# Design review: a minibinder against a Bacillus WHG domain-containing protein

The target is a WHG domain-containing protein from Bacillus, and the sequence here may cover just one domain of it. The site spans helices and loops, mixing hydrophobic side chains with charged and polar ones.

Target sequence: MSPRIGLNKDAVLEAAAALADEEGIHEVTLASLSKRLNVKSPSLYNHIKGLNDLRKELALYGLTILYENMASAIQRAEEDQAVSQMAHAYLAFAKNRPGLYEATFIAMPDEDGRLDEAGDRVLALVLSVLKDYHLDDEAAIHAVRGLRSILHGFAALRQHDAFGLPYDVEESLDLTIRVFLKGIAVYQTE

Starting minibinder, 64 residues: MVKVQSEEEIAEMLARQYSELMADVSSEEEKELYREFLRADRRESLEFSDYFANKEDKKRRRYF

Every structure and outcome here is computed, and none is measured. Each mutant is made from and compared with the parent, the best design up to that point. The first parent is the starting design, which has no reliably predicted position on the target.

## 1. Y63W

Status of Y63W: predicted affinity is about level with the parent's. The mutation enlarges an aromatic side chain in the binder's C-terminal loop. Neither version is placed reliably, so there are no contacts to compare, and Y63 stays.

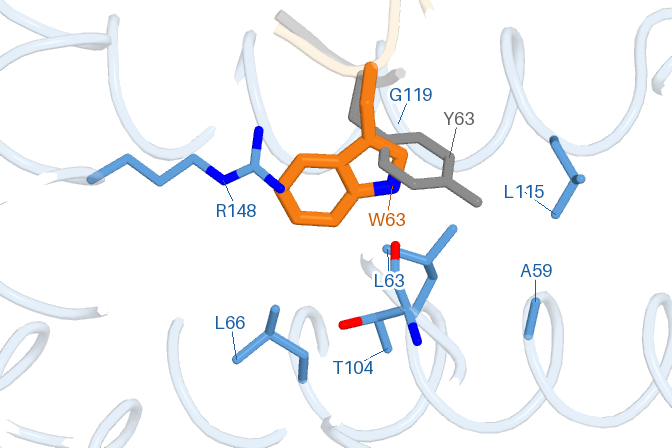
Y63W, with the old side chain in gray, the new one in orange, and target residues including L63, T104, L115 and R148 in blue. These views use one predicted model apiece and draw its polar contacts as dashes; only those that persist from model to model count as bonds in the text.

## 2. Y18V

The thing to know about Y18V is that it is predicted to weaken the interaction. Valine is smaller than tyrosine and branches near the backbone, which may suit the binder's helix 1 poorly. With both poses uncertain, contacts cannot confirm this.

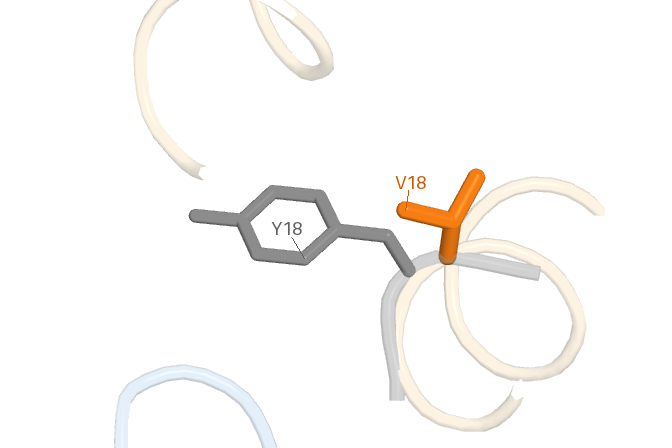
Y18V, with the old binder laid onto the new pose and no target residue near enough to draw.

## 3. L21D

L21D is evaluated for its effect on binding, and the computed call is unfavorable. A hydrophobic side chain on helix 1 becomes a short, charged one that is less suited to helices. Either change could matter, but neither design docks clearly enough to tell.

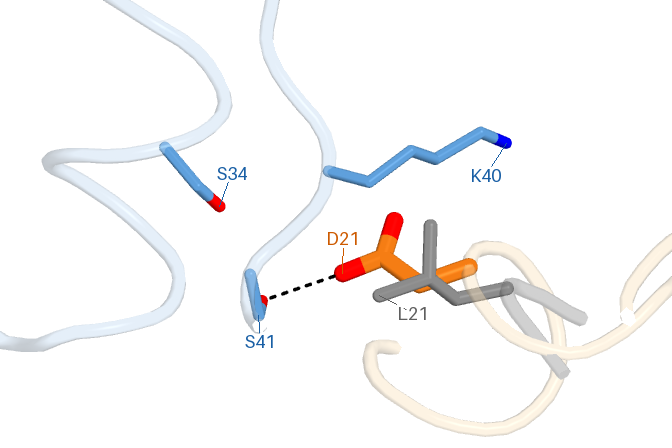
L21D near target S34, K40 and S41, with the old binder laid onto the new pose.

## 4. E44A

Predicted binding strength for the E44A mutant is lower than for the parent. Alanine generally suits helices, so the cost in the binder's helix 2 more likely comes from losing glutamate's charge or reach. No dependable pose is available to test that inference.

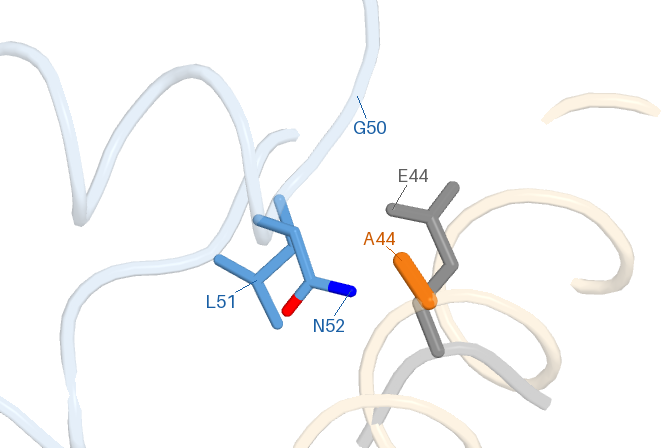
E44A beside target G50, L51 and N52.

## 5. E47K

Swapping in E47K is expected to leave a weaker binder. The side chain on helix 2 stays long and polar but reverses its charge, which suggests an electrostatic cost. Its partners are unresolved both before and after.

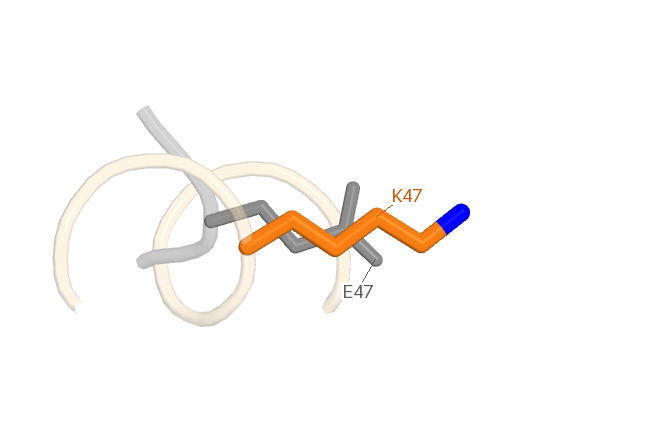
E47K, with the old binder overlaid on the new pose and no target residue within drawing range.

## 6. Y51E

Per the model, Y51E probably lowers affinity for the target. An aromatic ring late in helix 2 gives way to a carboxylate, removing surface that could be buried. The binder's placement remains uncertain, so contacts offer no explanation.

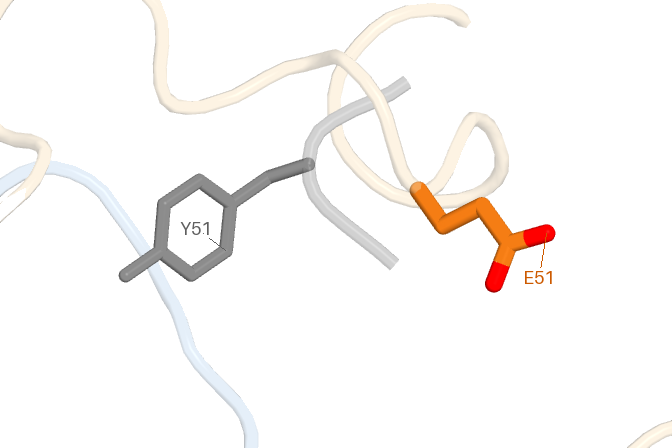
Y51E, with the old binder laid onto the new pose and no target residue close enough to show.

## 7. R16Y

Status of R16Y: predicted affinity is diminished versus the parent. Helix 1 trades a flexible, positive side chain for a neutral ring that cannot form salt bridges. Neither design has a settled pose, and the starting design remains the parent.

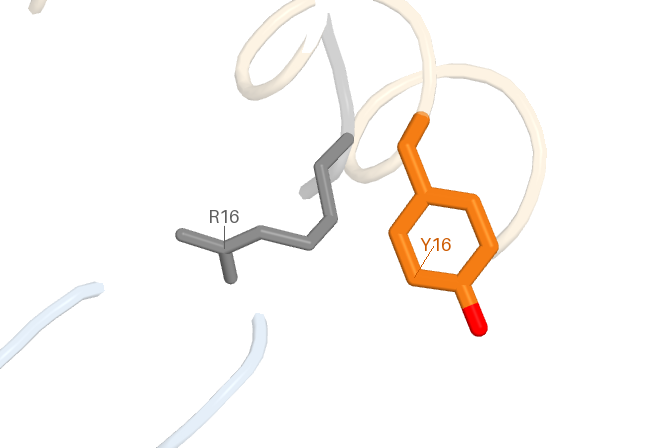
R16Y, with the old binder overlaid on the new pose and no target residue near enough to appear.

## 8. R61F

The thing to know about R61F is that it strengthens the modelled interaction. Where the parent has no clear placement, the mutant docks with F61, in its C-terminal loop, against target M108, D110 and L115, and makes a backbone hydrogen bond to target D116. The ring plausibly suits the methionine and leucine better than arginine does, despite the acidic residues nearby. R61F is carried forward.

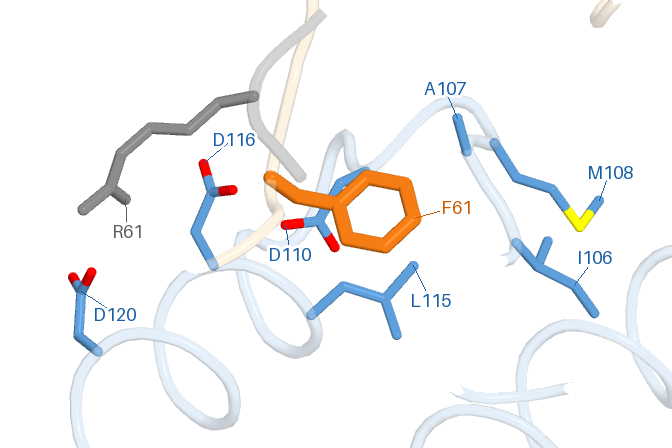
R61F among target residues including M108, D110, L115 and D116.

## 9. F48Y

For F48Y, the computed call on binding is unfavorable. In the parent, F48 on helix 2 rests against target H26, R55 and I106, while the mutant loses its defined pose. Tyrosine adds only a hydroxyl, so this spot may lack the room or the hydrogen-bond partner for one.

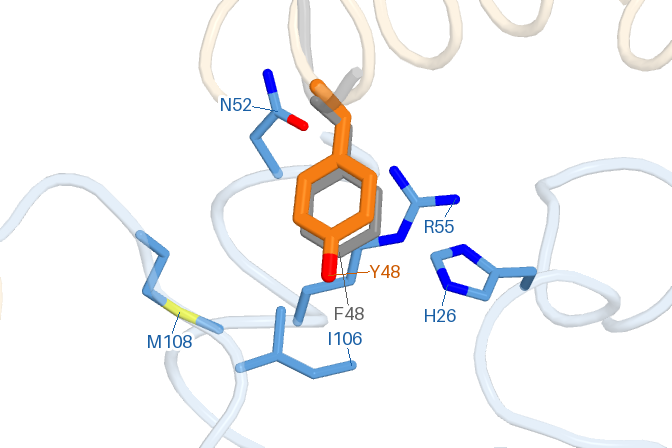
F48Y with target H26, N52, R55, I106 and M108.

## 10. E30Q

Modelled binding strength for the E30Q mutant seems lower than for the parent. E30 on helix 2 forms a salt bridge with target K40, and the mutant cannot be placed reliably. Glutamine keeps roughly the same shape without the charge, which points to the charge pairing as the useful feature.

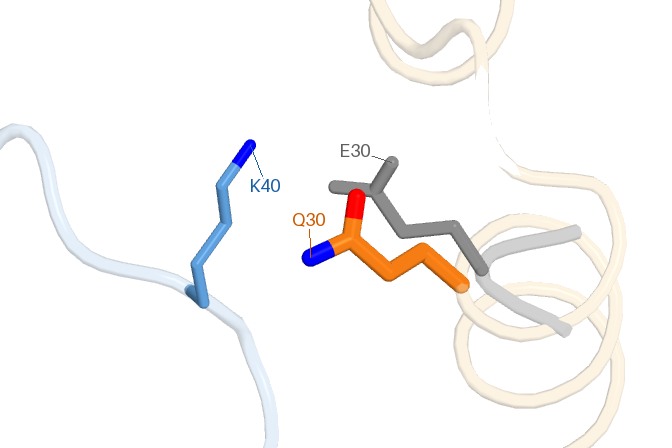
E30Q and target K40, with the mutant laid onto the parent's pose.

## 11. Y18M

Swapping in Y18M is predicted to leave a far weaker binder. The parent's Y18 lies against target A31, and the mutant has no trustworthy pose. Since both valine and helix-friendly methionine lose ground here, tyrosine's broad ring or its hydroxyl probably supplies something that hydrophobicity alone does not.

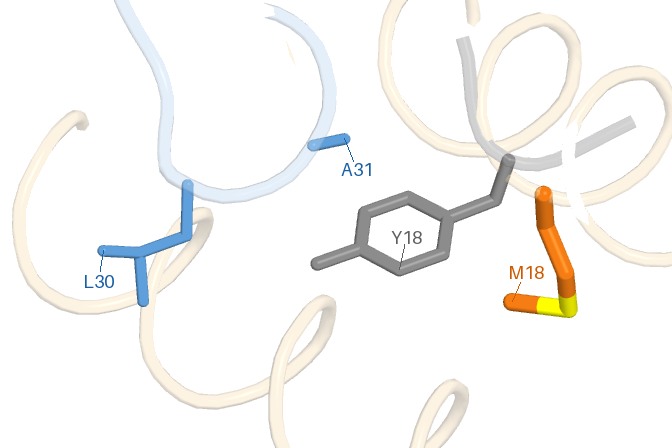
Y18M near target L30 and A31, with the mutant laid onto the parent's pose.

## 12. F37L

Per the model, F37L probably boosts affinity for the target. F37 on helix 2 contacts target L30, S41, P42 and Y45, whereas leucine keeps only L30 and S41. Elsewhere, binder M1 loses contact with target F105. These losses do not explain the gain, though a smaller side chain may let the helix sit more comfortably. F37L joins R61F in the parent.

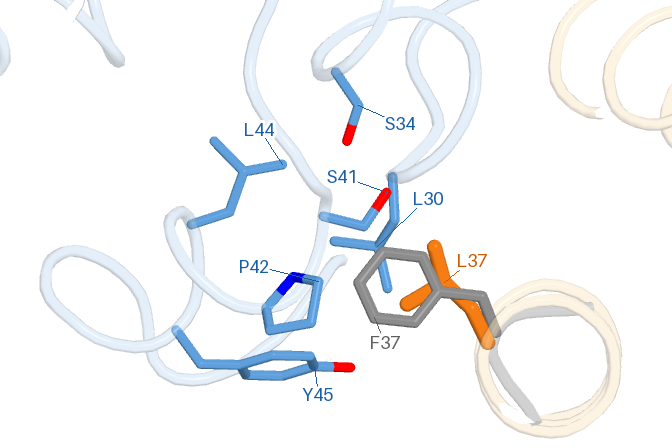
F37L among target residues including L30, S41, P42 and Y45.

## 13. F64Y

Status of F64Y: predicted affinity is sharply diminished versus the parent. F64, the binder's last residue, nestles among target V122, L123, V126, V144 and R148. With tyrosine, the placement becomes uncertain. The patch is largely hydrophobic, so burying a hydroxyl there is a likely penalty.

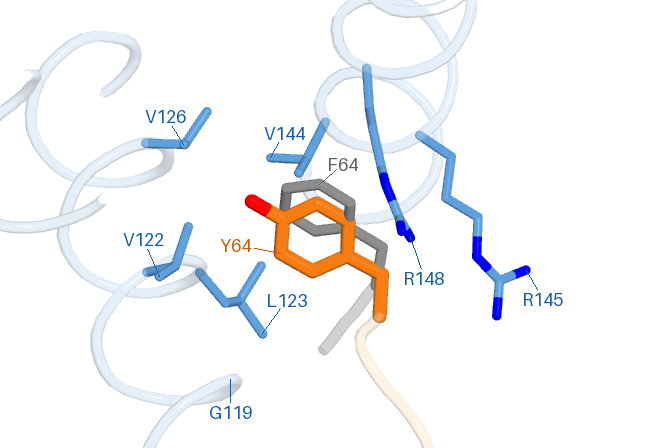
F64Y among target residues including V122, L123, V126, V144 and R148.

## 14. F48A

The thing to know about F48A is that it greatly weakens the predicted interaction. In this parent, F48 meets target R55, I106 and M108, and trimming it to a methyl group leaves no dependable pose. Together with F48Y, this suggests that the position needs bulk without a polar tip.

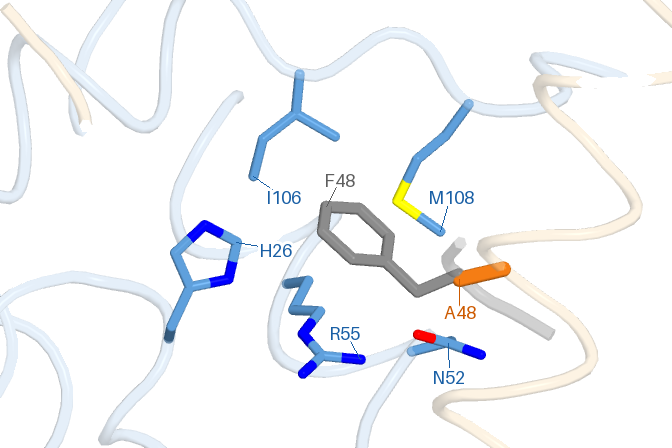
F48A near target residues including R55, I106 and M108, with the mutant laid onto the parent's pose.

## 15. V4S

V4S is evaluated for its effect on binding, and the computed call is strongly unfavorable. V4, in the binder's N-terminal loop, has no persistent contact with the target, and the mutant's pose is unresolved, so contacts do not explain the drop. Valine may help hold the loop in shape.

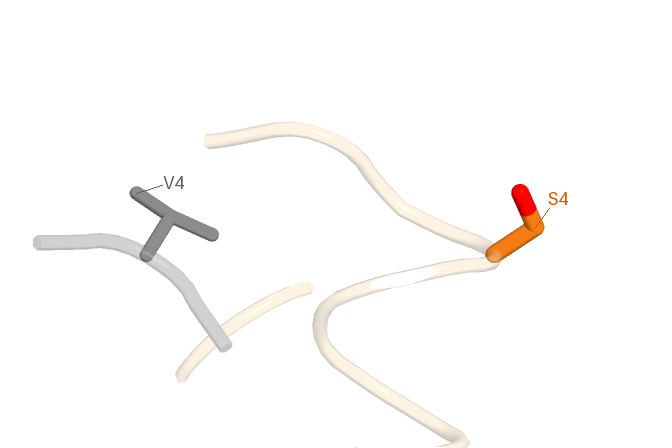
V4S, with the mutant laid onto the parent's pose and no target residue close enough to draw.

## 16. F52L

Predicted binding strength for the F52L mutant is far higher than for the parent. F52, late in helix 2, sits against target A107, while leucine only grazes target H26 and A107. Such light contact does not account for so large a gain. One possibility is that removing the rigid ring lets neighboring binder residues settle better. F52L is carried forward.

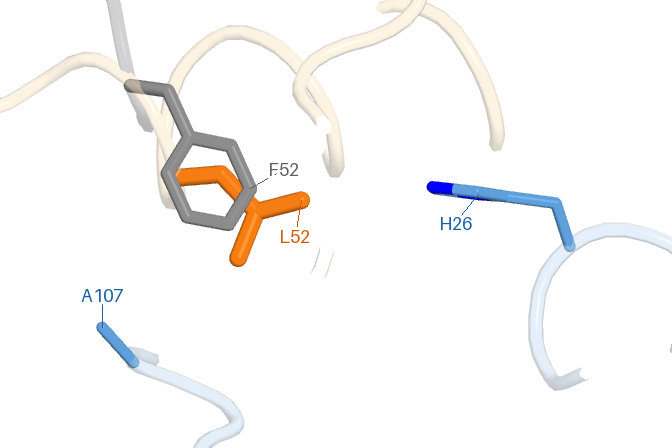
F52L with target H26 and A107.

## 17. F64Q

Swapping in F64Q is expected to leave a weaker binder. The ring's packing against target V122, V144 and R148 gives way to a hydrogen bond with R148. Elsewhere, binder L37 trades target L30 for Y45, binder D41 trades target T29 for L51, binder S45 gains a hydrogen bond to target R55, and binder V2 loses target E102. The new contacts apparently do not repay the lost hydrophobic packing. As with F64Y, a more polar side chain fares worse, and F64 stays.

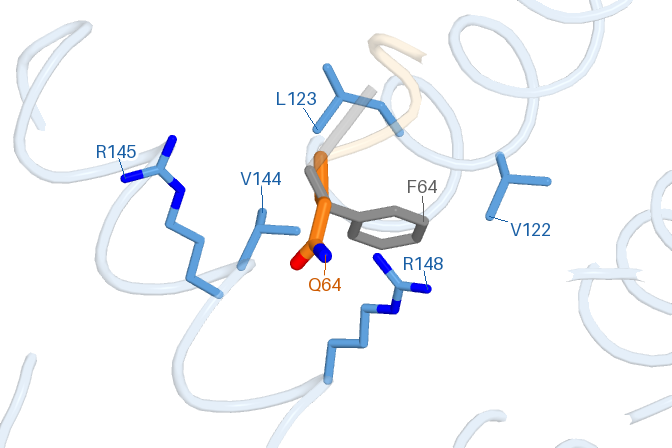
F64Q with target V122, L123, V144, R145 and R148.

## The best design

The best design combines F37L, F52L and R61F. It is predicted to bind far better than the start, with a confidently modelled interface.

Final sequence: MVKVQSEEEIAEMLARQYSELMADVSSEEEKELYRELLRADRRESLEFSDYLANKEDKKRFRYF

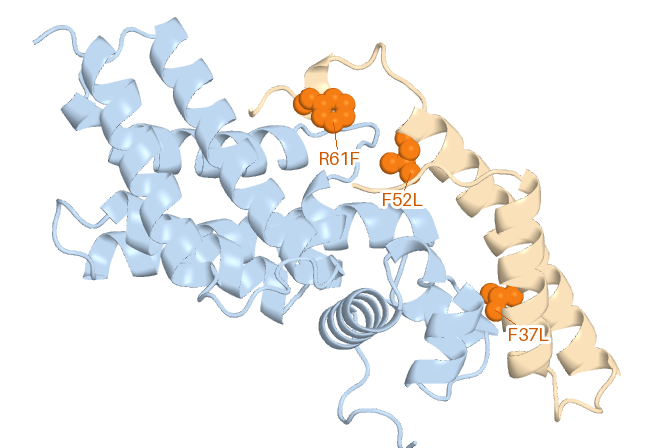
The whole final complex, with the target in pale blue, the binder in pale orange, and the mutated side chains L37, L52 and F61 as orange spheres.

## What this target wants from a binder

The predictions favor phenylalanine at binder position 48, against target H26, R55 and I106, and at position 64, against target V122, V144 and R148. They also favor tyrosine at 18, over target A31. Phenylalanine outperforms arginine at 61, although the final model does not retain its earlier contacts. Larger is not always better, since leucine is preferred to phenylalanine at both 37 and 52.

Acidic side chains on helix 2 add polar contacts. Binder E30 pairs with target K40, E44 hydrogen-bonds to the backbone of target L51 and N52, and E47 hydrogen-bonds to target N52. The final model also shows binder R16 paired with target E27, L21 against target A31 and K35, and Y51 against target M108 and P109. These contacts may explain the early losses at those positions, and they argue for a positive charge at 16 and nonpolar surface at 21 and 51. Binder Q17 and D41 hydrogen-bond to the target around T29, but neither is tested by mutation.

The predictions disfavor adding polarity at 48 or 64, removing the ring at 18, 48 or 51, putting an acid at 21, and neutralizing or reversing the charges at 16, 30, 44 and 47. They also favor keeping valine at 4, even though it has no lasting contact with the target.